An antibody against this RNA-binding protein from Bacilli faces a mixed chemical problem. The target site combines greasy side chains, strand backbone available for hydrogen bonding, and scattered acidic and basic groups. A binder has to cover the nonpolar surface without burying polar groups that have no partner.

Target sequence: MKSGQKIIELRLYDERRQTITIGDYIVFYLLNDKRKKLTTEVVCLHIFDDFSQLYESLDLLKCGYTLDDIETARPEEMERYYPPEQIRKYGALGIELRLLHG

Starting antibody Fv: VH: EVQLVESGGGLVQPGGSLRLSCAASGFTIRHLGMHWVRQAPGKGLEWVAATLRGGDSTTYADSVKGRFTISADTSKNTAYLQMNSLRAEDTAVYYCARISRTDPNSLAYWGQGTLVTVSS VL: DIQMTQSPSSLSASVGDRVTITCRASQSIRNRLAWYQQKPGKAPKLLIYSASYLQSGVPSRFSGSRSGTDFTLTISSLQPEDFATYYCQQAQGGWTFGQGTKVEIK

Structure prediction before any mutation:
């Protein structure tokens, strides 16, 4: 992720994520080196009923797919991370982030 | 195309009850918050109530707590406001509104309103 | 309860003027503030969300800004269709609207 680059993180729209506000900062630390961090700003939220609706609406290249795998991308792939019953209960959220440099 | 159509307004005596309906189209009432906002004649906007997840979560303005109940029927794609123990100060145009898909803290879609008059 | 103090309550302006409307929150509301336009007999229309983001379909002459708990709606060059009442609204603690600002033709 490069400065000014926008990415979209995919999550459930659960109670925790319902507290996120546009303009919030989210800091990511590298797994093997916490001295290295990525600071991002929330620039948009995208609320959907499920990941099928999300996949139809968002640019999947911003969601972690590549040109090589985007044609076979399926919303059911999110079920590896979230049980289907939780997806039905909470819905899906795209968190659009902009990379900042400190 | 998102549309919200309110109905059920009318004239009612103090202490009476009324149920407002908000029929939605262009989306499913499920994970996008539905709100009621009212406006007394010649006055500003006043938030009344909200519901999320088809009625699983509800919140109310202090002025209506215990008297009004917001609900939704997802099978009919309709939100409701049950108004009990009505008072003269409840006289207003009642708007149904839905949050923005891109910001849960703002109301992007509004109906045209339904008038409730509470008078002897 | 979070109070929204909106000022002025009314103003008169001419086409082409720069118009500024202010809302102050009684405590921090982060960016959870929206601006609405309402014309007589019509439902409110969302203009600005999250303090400074322009709603789709809203002309670029409208802008929003935040400084701490002070929020500003600006119309850079007033047009005839902009004569209306404007409301701010917070969503940090409960939902409350400002009292409104009526923008009238001079």
């Amino acid at each position: 992720m490069k400065s000014g680059q926008k990415i979209i993180e995919l999550r459930l729209y659960d109670e925790r994520r319902q507290t996120i506000t546009i303009g919030d900062y989210i800091v990511f630390y590298l797994l093997n080196d916490k001295r290295k961090k990525l600071t991002t700003e929330v620039v948009c939220l995208h609320i959907f009923d499920d990941f099928s609706q999300l996949y139809e609406s968002l640019d999947l290249l911003k969601c972690g797919y590549t040109l090589d795998d985007i044609e076979t991308a399926r919303p059911e792939e999110m079920e590896r991370y979230y049980p289907p019953e939780q997806i039905r209960k909470y819905g899906a959220l795209g968190i659009e982030l902009r990379l900042l440099h400190g | 195309e998102v549309q919200l159509v309110e109905s059920g307004g009318g004239l009612v005596q103090p202490g009476g009850s009324l149920r407002l309906s908000c029929a939605a189209s262009g989306f499913t009432i499920r994970h996008l918050g539905m709100h009621w906002v009212r406006q007394a004649p010649g006055k500003g906007l006043e938030w009344v109530a909200a519901t999320l997840r088809g009625g699983d979560s509800t919140t109310y303005a202090d002025s209506v707590k215990g008297r009004f109940t917001i609900s939704a029927d997802t099978s009919k794609n309709t939100a409701y406001l049950q108004m009990n123990s009505l008072r003269a100060e409840d006289t207003a145009v009642y708007y149904c509104a839905r949050i923005s898909r891109t910001d849960p803290n703002s109301l992007a879609y509004w109906g045209q309103g339904t008038l409730v008059t509470v008078s002897s | 309860d979070i109070q929204m103090t909106q000022s002025p309550s009314s103003l008169s302006a001419s086409v082409g003027d720069r118009v500024t409307i202010t809302c102050r929150a009684s405590q921090s509301i982060r960016n959870r503030l929206a601006w609405y336009q309402q014309k007589p007999g019509k439902a409110p229309k969302l203009l600005i969300y999250s303090a400074s983001y322009l709603q789709s379909g809203v002309p670029s002459r409208f802008s929003g800004s935040r400084s701490g708990t002070d929020f500003t709606l600006t119309i850079s060059s007033l047009q005839p269709e902009d004569f209306a009442t404007y409301y701010c609204q917070q969503a940090q603690g409960g939902w409350t609207f400002g009292q409104g600002t009526k923008v009238e033709i001079k």

Every structure and every verdict on binding here is computed, not measured. Numbering is sequential along each chain, and antibody residues are marked heavy or light. Each mutant is built on and compared with the template, the best design so far.

For predicted binding, heavy L32->I + R53->N is detrimental. In the template, heavy L32 rests against target I47 and heavy R53 forms a salt bridge with target E15. Isoleucine branches closer to the backbone, and asparagine is short and uncharged. Either could matter, but the mutant has no reliable pose to inspect.

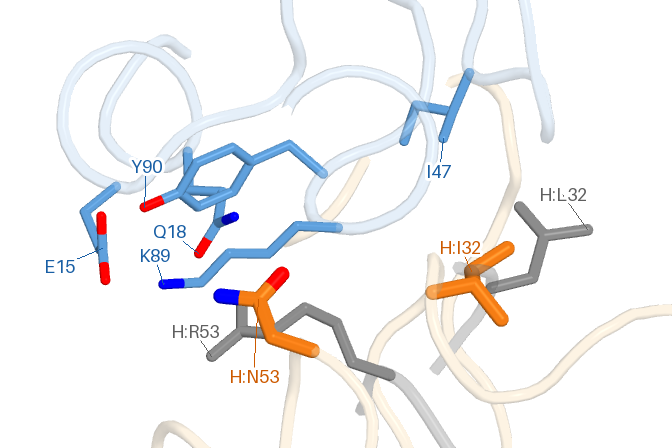
Heavy L32->I + R53->N near target E15, Q18 and I47, with old side chains gray, new ones orange and target residues blue. Only one of the repeated predictions is pictured each time, with dashes for its possible hydrogen bonds; the text goes by what most predictions agree on, which may be fewer bonds.

The modeled complex suggests that heavy G33->D + L52->G loosens binding greatly. Heavy G33 has no lasting target contact, and heavy L52 only grazes target Q18. The mutant cannot be placed with confidence, and such sparse contacts do not explain why.

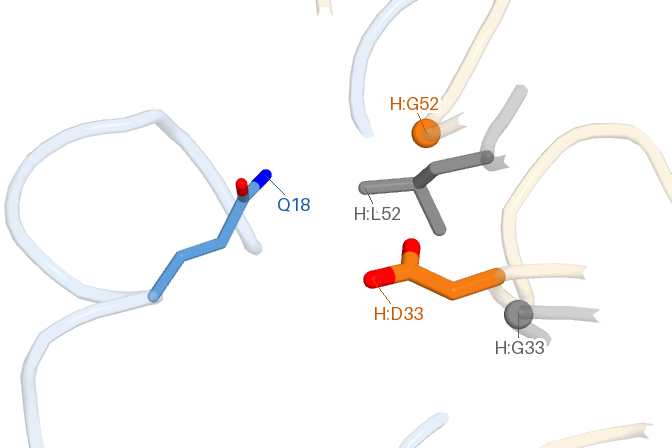
Heavy G33->D + L52->G, shown with target Q18.

Heavy L32->F + G33->A leaves the predicted hold tighter and becomes the template. Phenylalanine keeps the contact with target I47, plausibly covering it better, while alanine makes no steady contact. The heavy T28 backbone gains a hydrogen bond to target D49. Some contacts go, including the salt bridge from heavy R53 to target E15, though those residues still touch. Neither substitution can claim the gain alone.

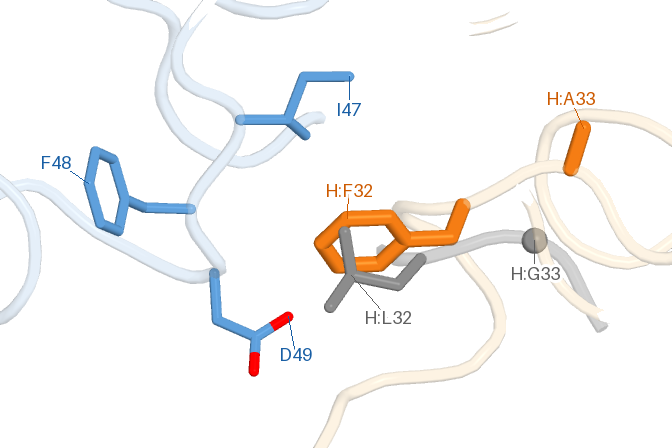
Heavy L32->F + G33->A beside target I47, F48 and D49.

When heavy T102->N is modeled, the complex is stabilized, and the substitution is carried forward. Like threonine, asparagine lies against target C44, but it adds a hydrogen bond to the backbone of target L45. Its amide reaches farther than the threonine hydroxyl, which probably explains this single-substitution gain.

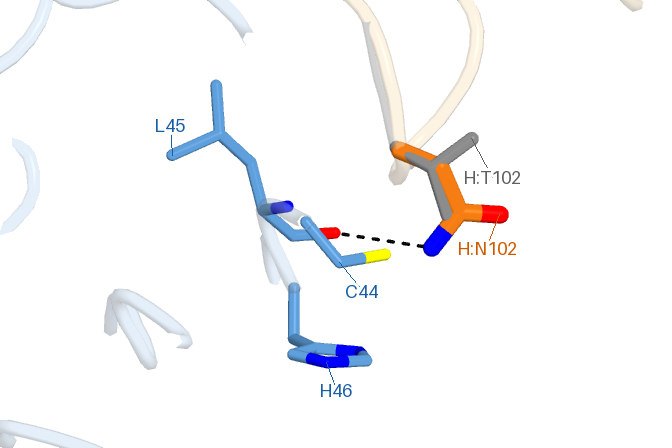
Heavy T102->N beside target C44, L45 and H46.

The binding prediction for heavy R30->Q + H31->L is a large loss. Heavy R30 hydrogen-bonds to the backbone of target K89, despite their like charges. Heavy H31 bonds to target D49 and the backbones of target R88 and G91. Leucine cannot make those side-chain bonds and glutamine shortens the reach, but no dependable pose emerges to apportion blame.

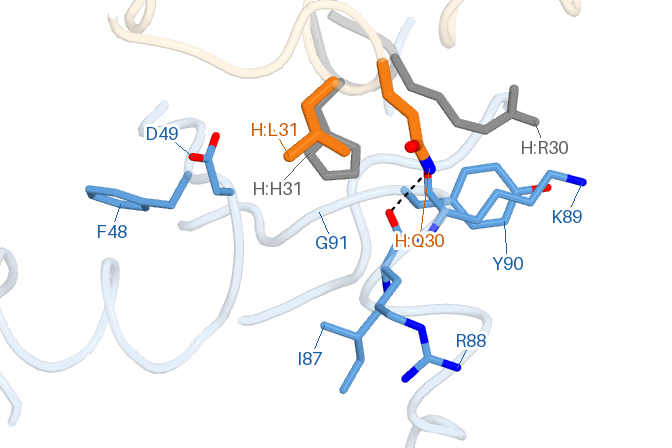
Heavy R30->Q + H31->L near target D49, R88, K89, Y90 and G91.

Heavy R101->F + light R32->Y is predicted to be strongly detrimental. Heavy R101 hydrogen-bonds to the target I47 backbone and leans on target F48, while light R32 pairs with target D24. The mutant has no convincing pose. Rigid, neutral rings may be poor stand-ins for these flexible hydrogen-bond donors.

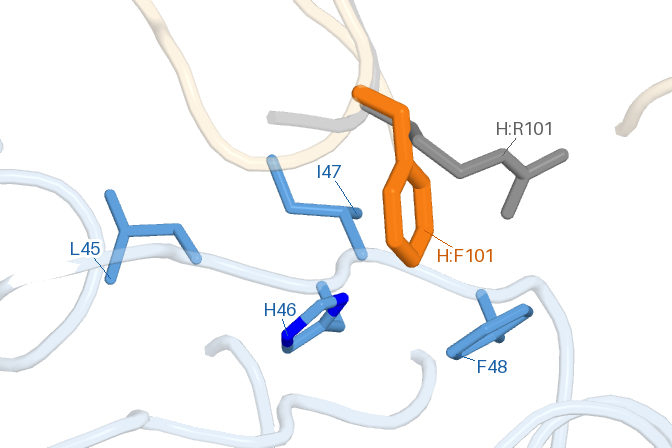
Heavy R101->F, laid onto the earlier design's pose, with target L45, H46, I47 and F48.

Modeling suggests that heavy H31->R + N102->T loosens binding sharply, leaving no trustworthy pose. Threonine gives up the bond to target L45, but earlier designs dock well with it. Suspicion therefore also falls on heavy R31, which may be too long for the niche by target D49 and G91.

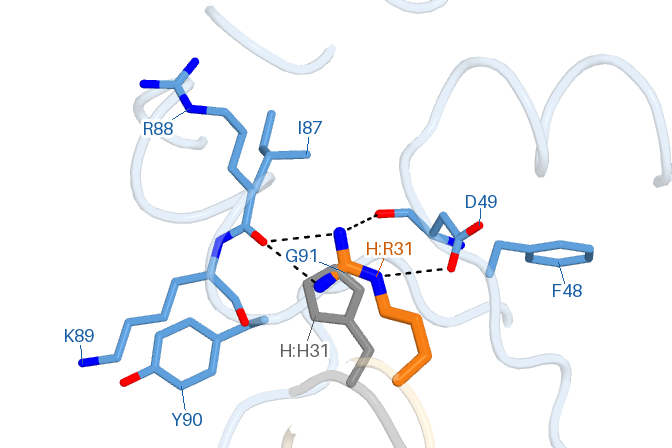
Heavy H31->R near target D49, R88, K89, Y90 and G91.

Heavy F32->N + light Y53->N leaves the computed hold much looser, with the placement uncertain. In the template, heavy F32 covers target I47, while light Y53 covers target I22 and bonds to the target V43 backbone. Small polar amides probably shield these isoleucines poorly.

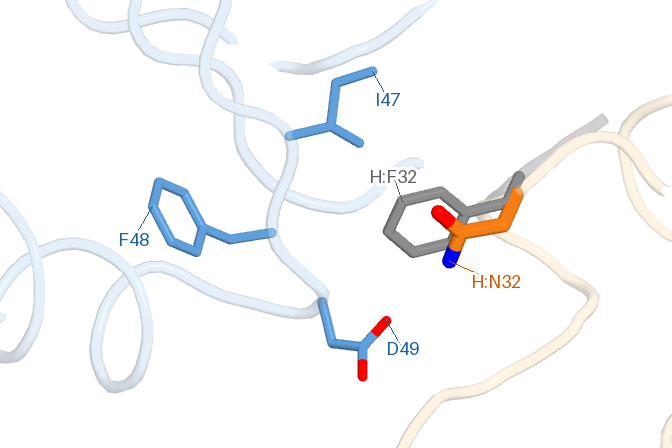
Heavy F32->N beside target I47, F48 and D49.

When heavy R101->K + light R30->P is modeled, the complex is severely destabilized and finds no settled pose. Lysine keeps the charge but lacks the broad guanidinium group, which may matter beside target I47 and F48. Proline cannot replace the salt bridge from light R30 to target D24, and it constrains the loop.

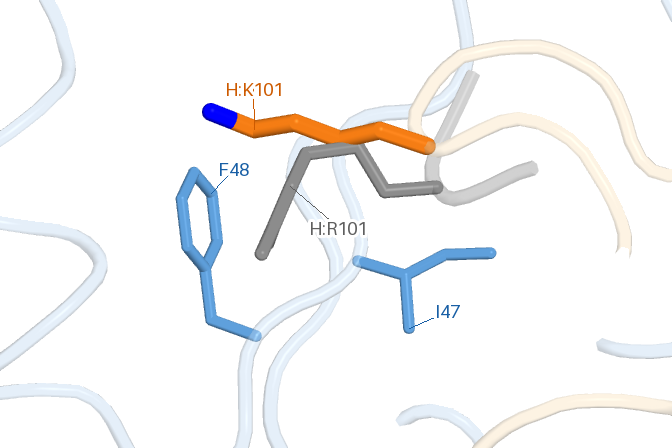
Heavy R101->K beside target I47 and F48.

The computed call for heavy L52->P + R53->L is a large loss. Proline gives up the contact that heavy L52 now makes with target Q18. Heavy L53 still touches target Q18 but loses arginine's hydrogen bond to it and the contact with target E15. This polar patch seems to suit a long polar side chain, although proline may also distort the loop.

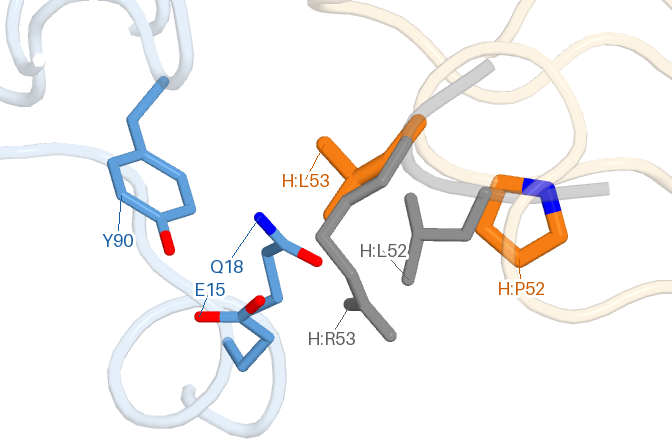
Heavy L52->P + R53->L near target E15, Q18 and Y90.

For predicted binding, heavy T28->S is neutral, and the template stays. This position hydrogen-bonds to target D49 through its backbone, which serine does equally well, so the threonine methyl appears dispensable.

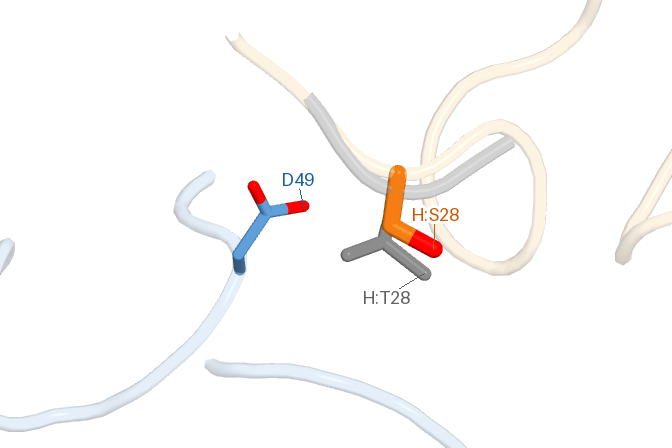
Heavy T28->S beside target D49.

The model suggests that heavy F32->S + P104->S greatly loosens binding. The original residues lie against target I47 and L45, respectively. Serines offer little nonpolar surface, and losing proline may make the loop floppier. These remain inferences, since the mutant does not dock convincingly.

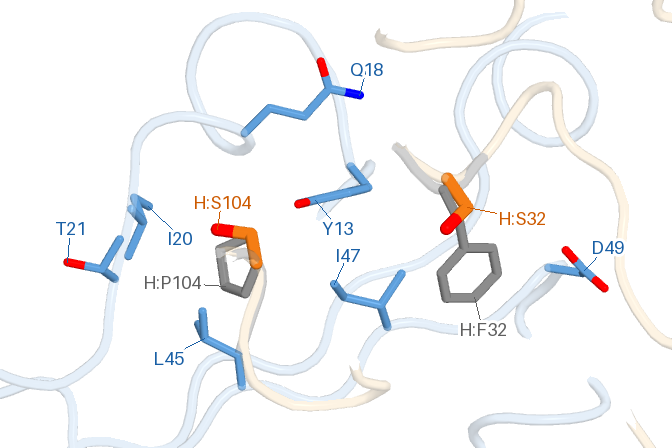
Heavy F32->S + P104->S, laid onto the earlier design's pose, with target residues including L45 and I47.

Light N31->G + Y53->F leaves the predicted hold about as it was, and is not adopted. Glycine loses the hydrogen bond to the target I22 backbone. Phenylalanine loses the one to the target V43 backbone but still rests on target I22. The ring thus seems to matter more than these bonds, perhaps because water can replace them.

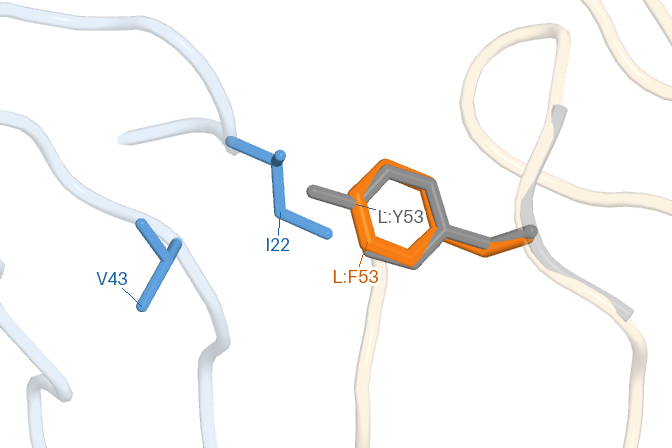
Light Y53->F beside target I22 and V43.

When heavy H31->V + light R32->K is modeled, the complex is stabilized, giving a new template. Valine gives up histidine's hydrogen bonds and touches only target G91. Lysine stays against target T21 without the salt bridge to target D24. Meanwhile heavy T28 settles against target D49, and heavy R30 shifts its backbone partner from target K89 to R88, ending the close approach of like charges. A compact valine may let the loop seat better, but the two substitutions are not tested separately.

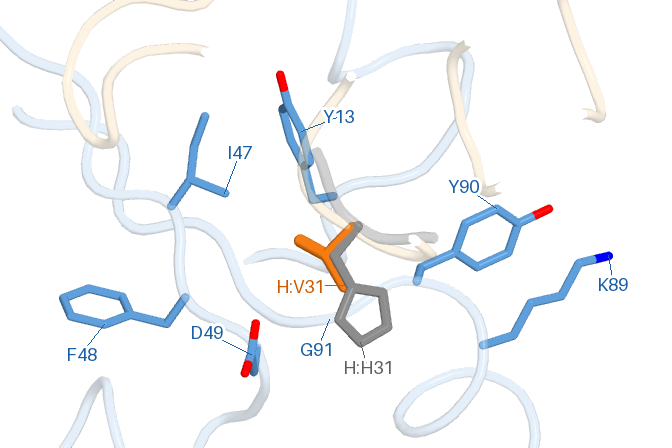
Heavy H31->V near target I47, D49, Y90 and G91.

The predicted call for heavy R30->D + F32->Y is a large loss, with no credible pose. Aspartate cannot donate arginine's hydrogen bond to the target R88 backbone, and it brings negative charge near target D49. Tyrosine adds a hydroxyl where heavy F32 meets the nonpolar target I47 and F48. Either could be costly.

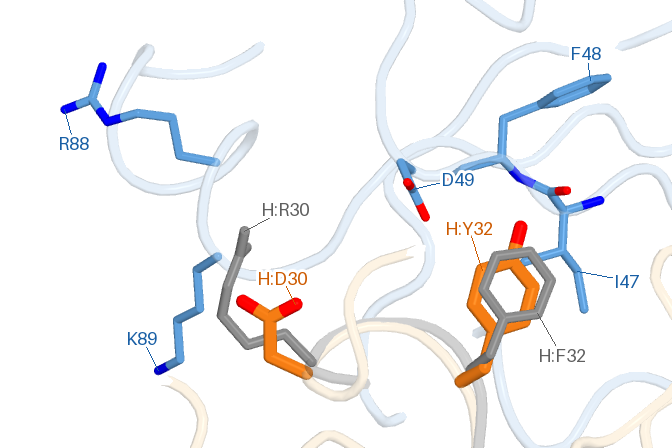
Heavy R30->D + F32->Y, laid onto the earlier design's pose, with target I47, F48, D49, R88 and K89.

The best design carries heavy H31->V + L32->F + G33->A + T102->N and light R32->K. Its modeled interface is confident, and it is predicted to bind far better than the starting antibody.

Final sequence: VH: EVQLVESGGGLVQPGGSLRLSCAASGFTIRVFAMHWVRQAPGKGLEWVAATLRGGDSTTYADSVKGRFTISADTSKNTAYLQMNSLRAEDTAVYYCARISRNDPNSLAYWGQGTLVTVSS VL: DIQMTQSPSSLSASVGDRVTITCRASQSIRNKLAWYQQKPGKAPKLLIYSASYLQSGVPSRFSGSRSGTDFTLTISSLQPEDFATYYCQQAQGGWTFGQGTKVEIK

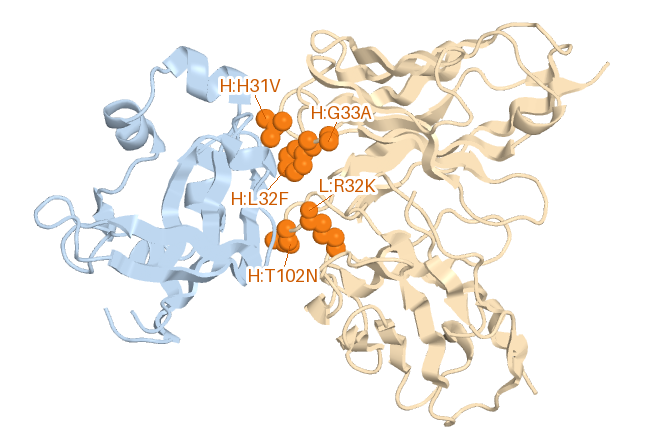
The whole final complex, with the target pale blue, the binder pale orange and side chains that differ from the start as orange spheres.

The predictions favor an interface built around the target strand from C44 to F48. Heavy F32 supplies a nonpolar ring, heavy P104 is worth keeping, and heavy R101 and N102 hydrogen-bond to the strand's backbone. Around this core they favor compact valine at heavy 31 alongside lysine at light 32, and arginines at heavy 30, heavy 53 and light 30, facing the target R88 backbone, Q18 and D24, respectively. Target I22 suits an aromatic ring at light 53, whose hydroxyl appears optional, as do the light N31 amide and heavy T28 methyl.

The models argue against polar side chains at heavy 32, replacing those arginines or heavy R101, acid at heavy 30 or 33, and glycine or proline at heavy 52. Each warning rests on paired substitutions, so it is firmer for the pair than for either residue alone.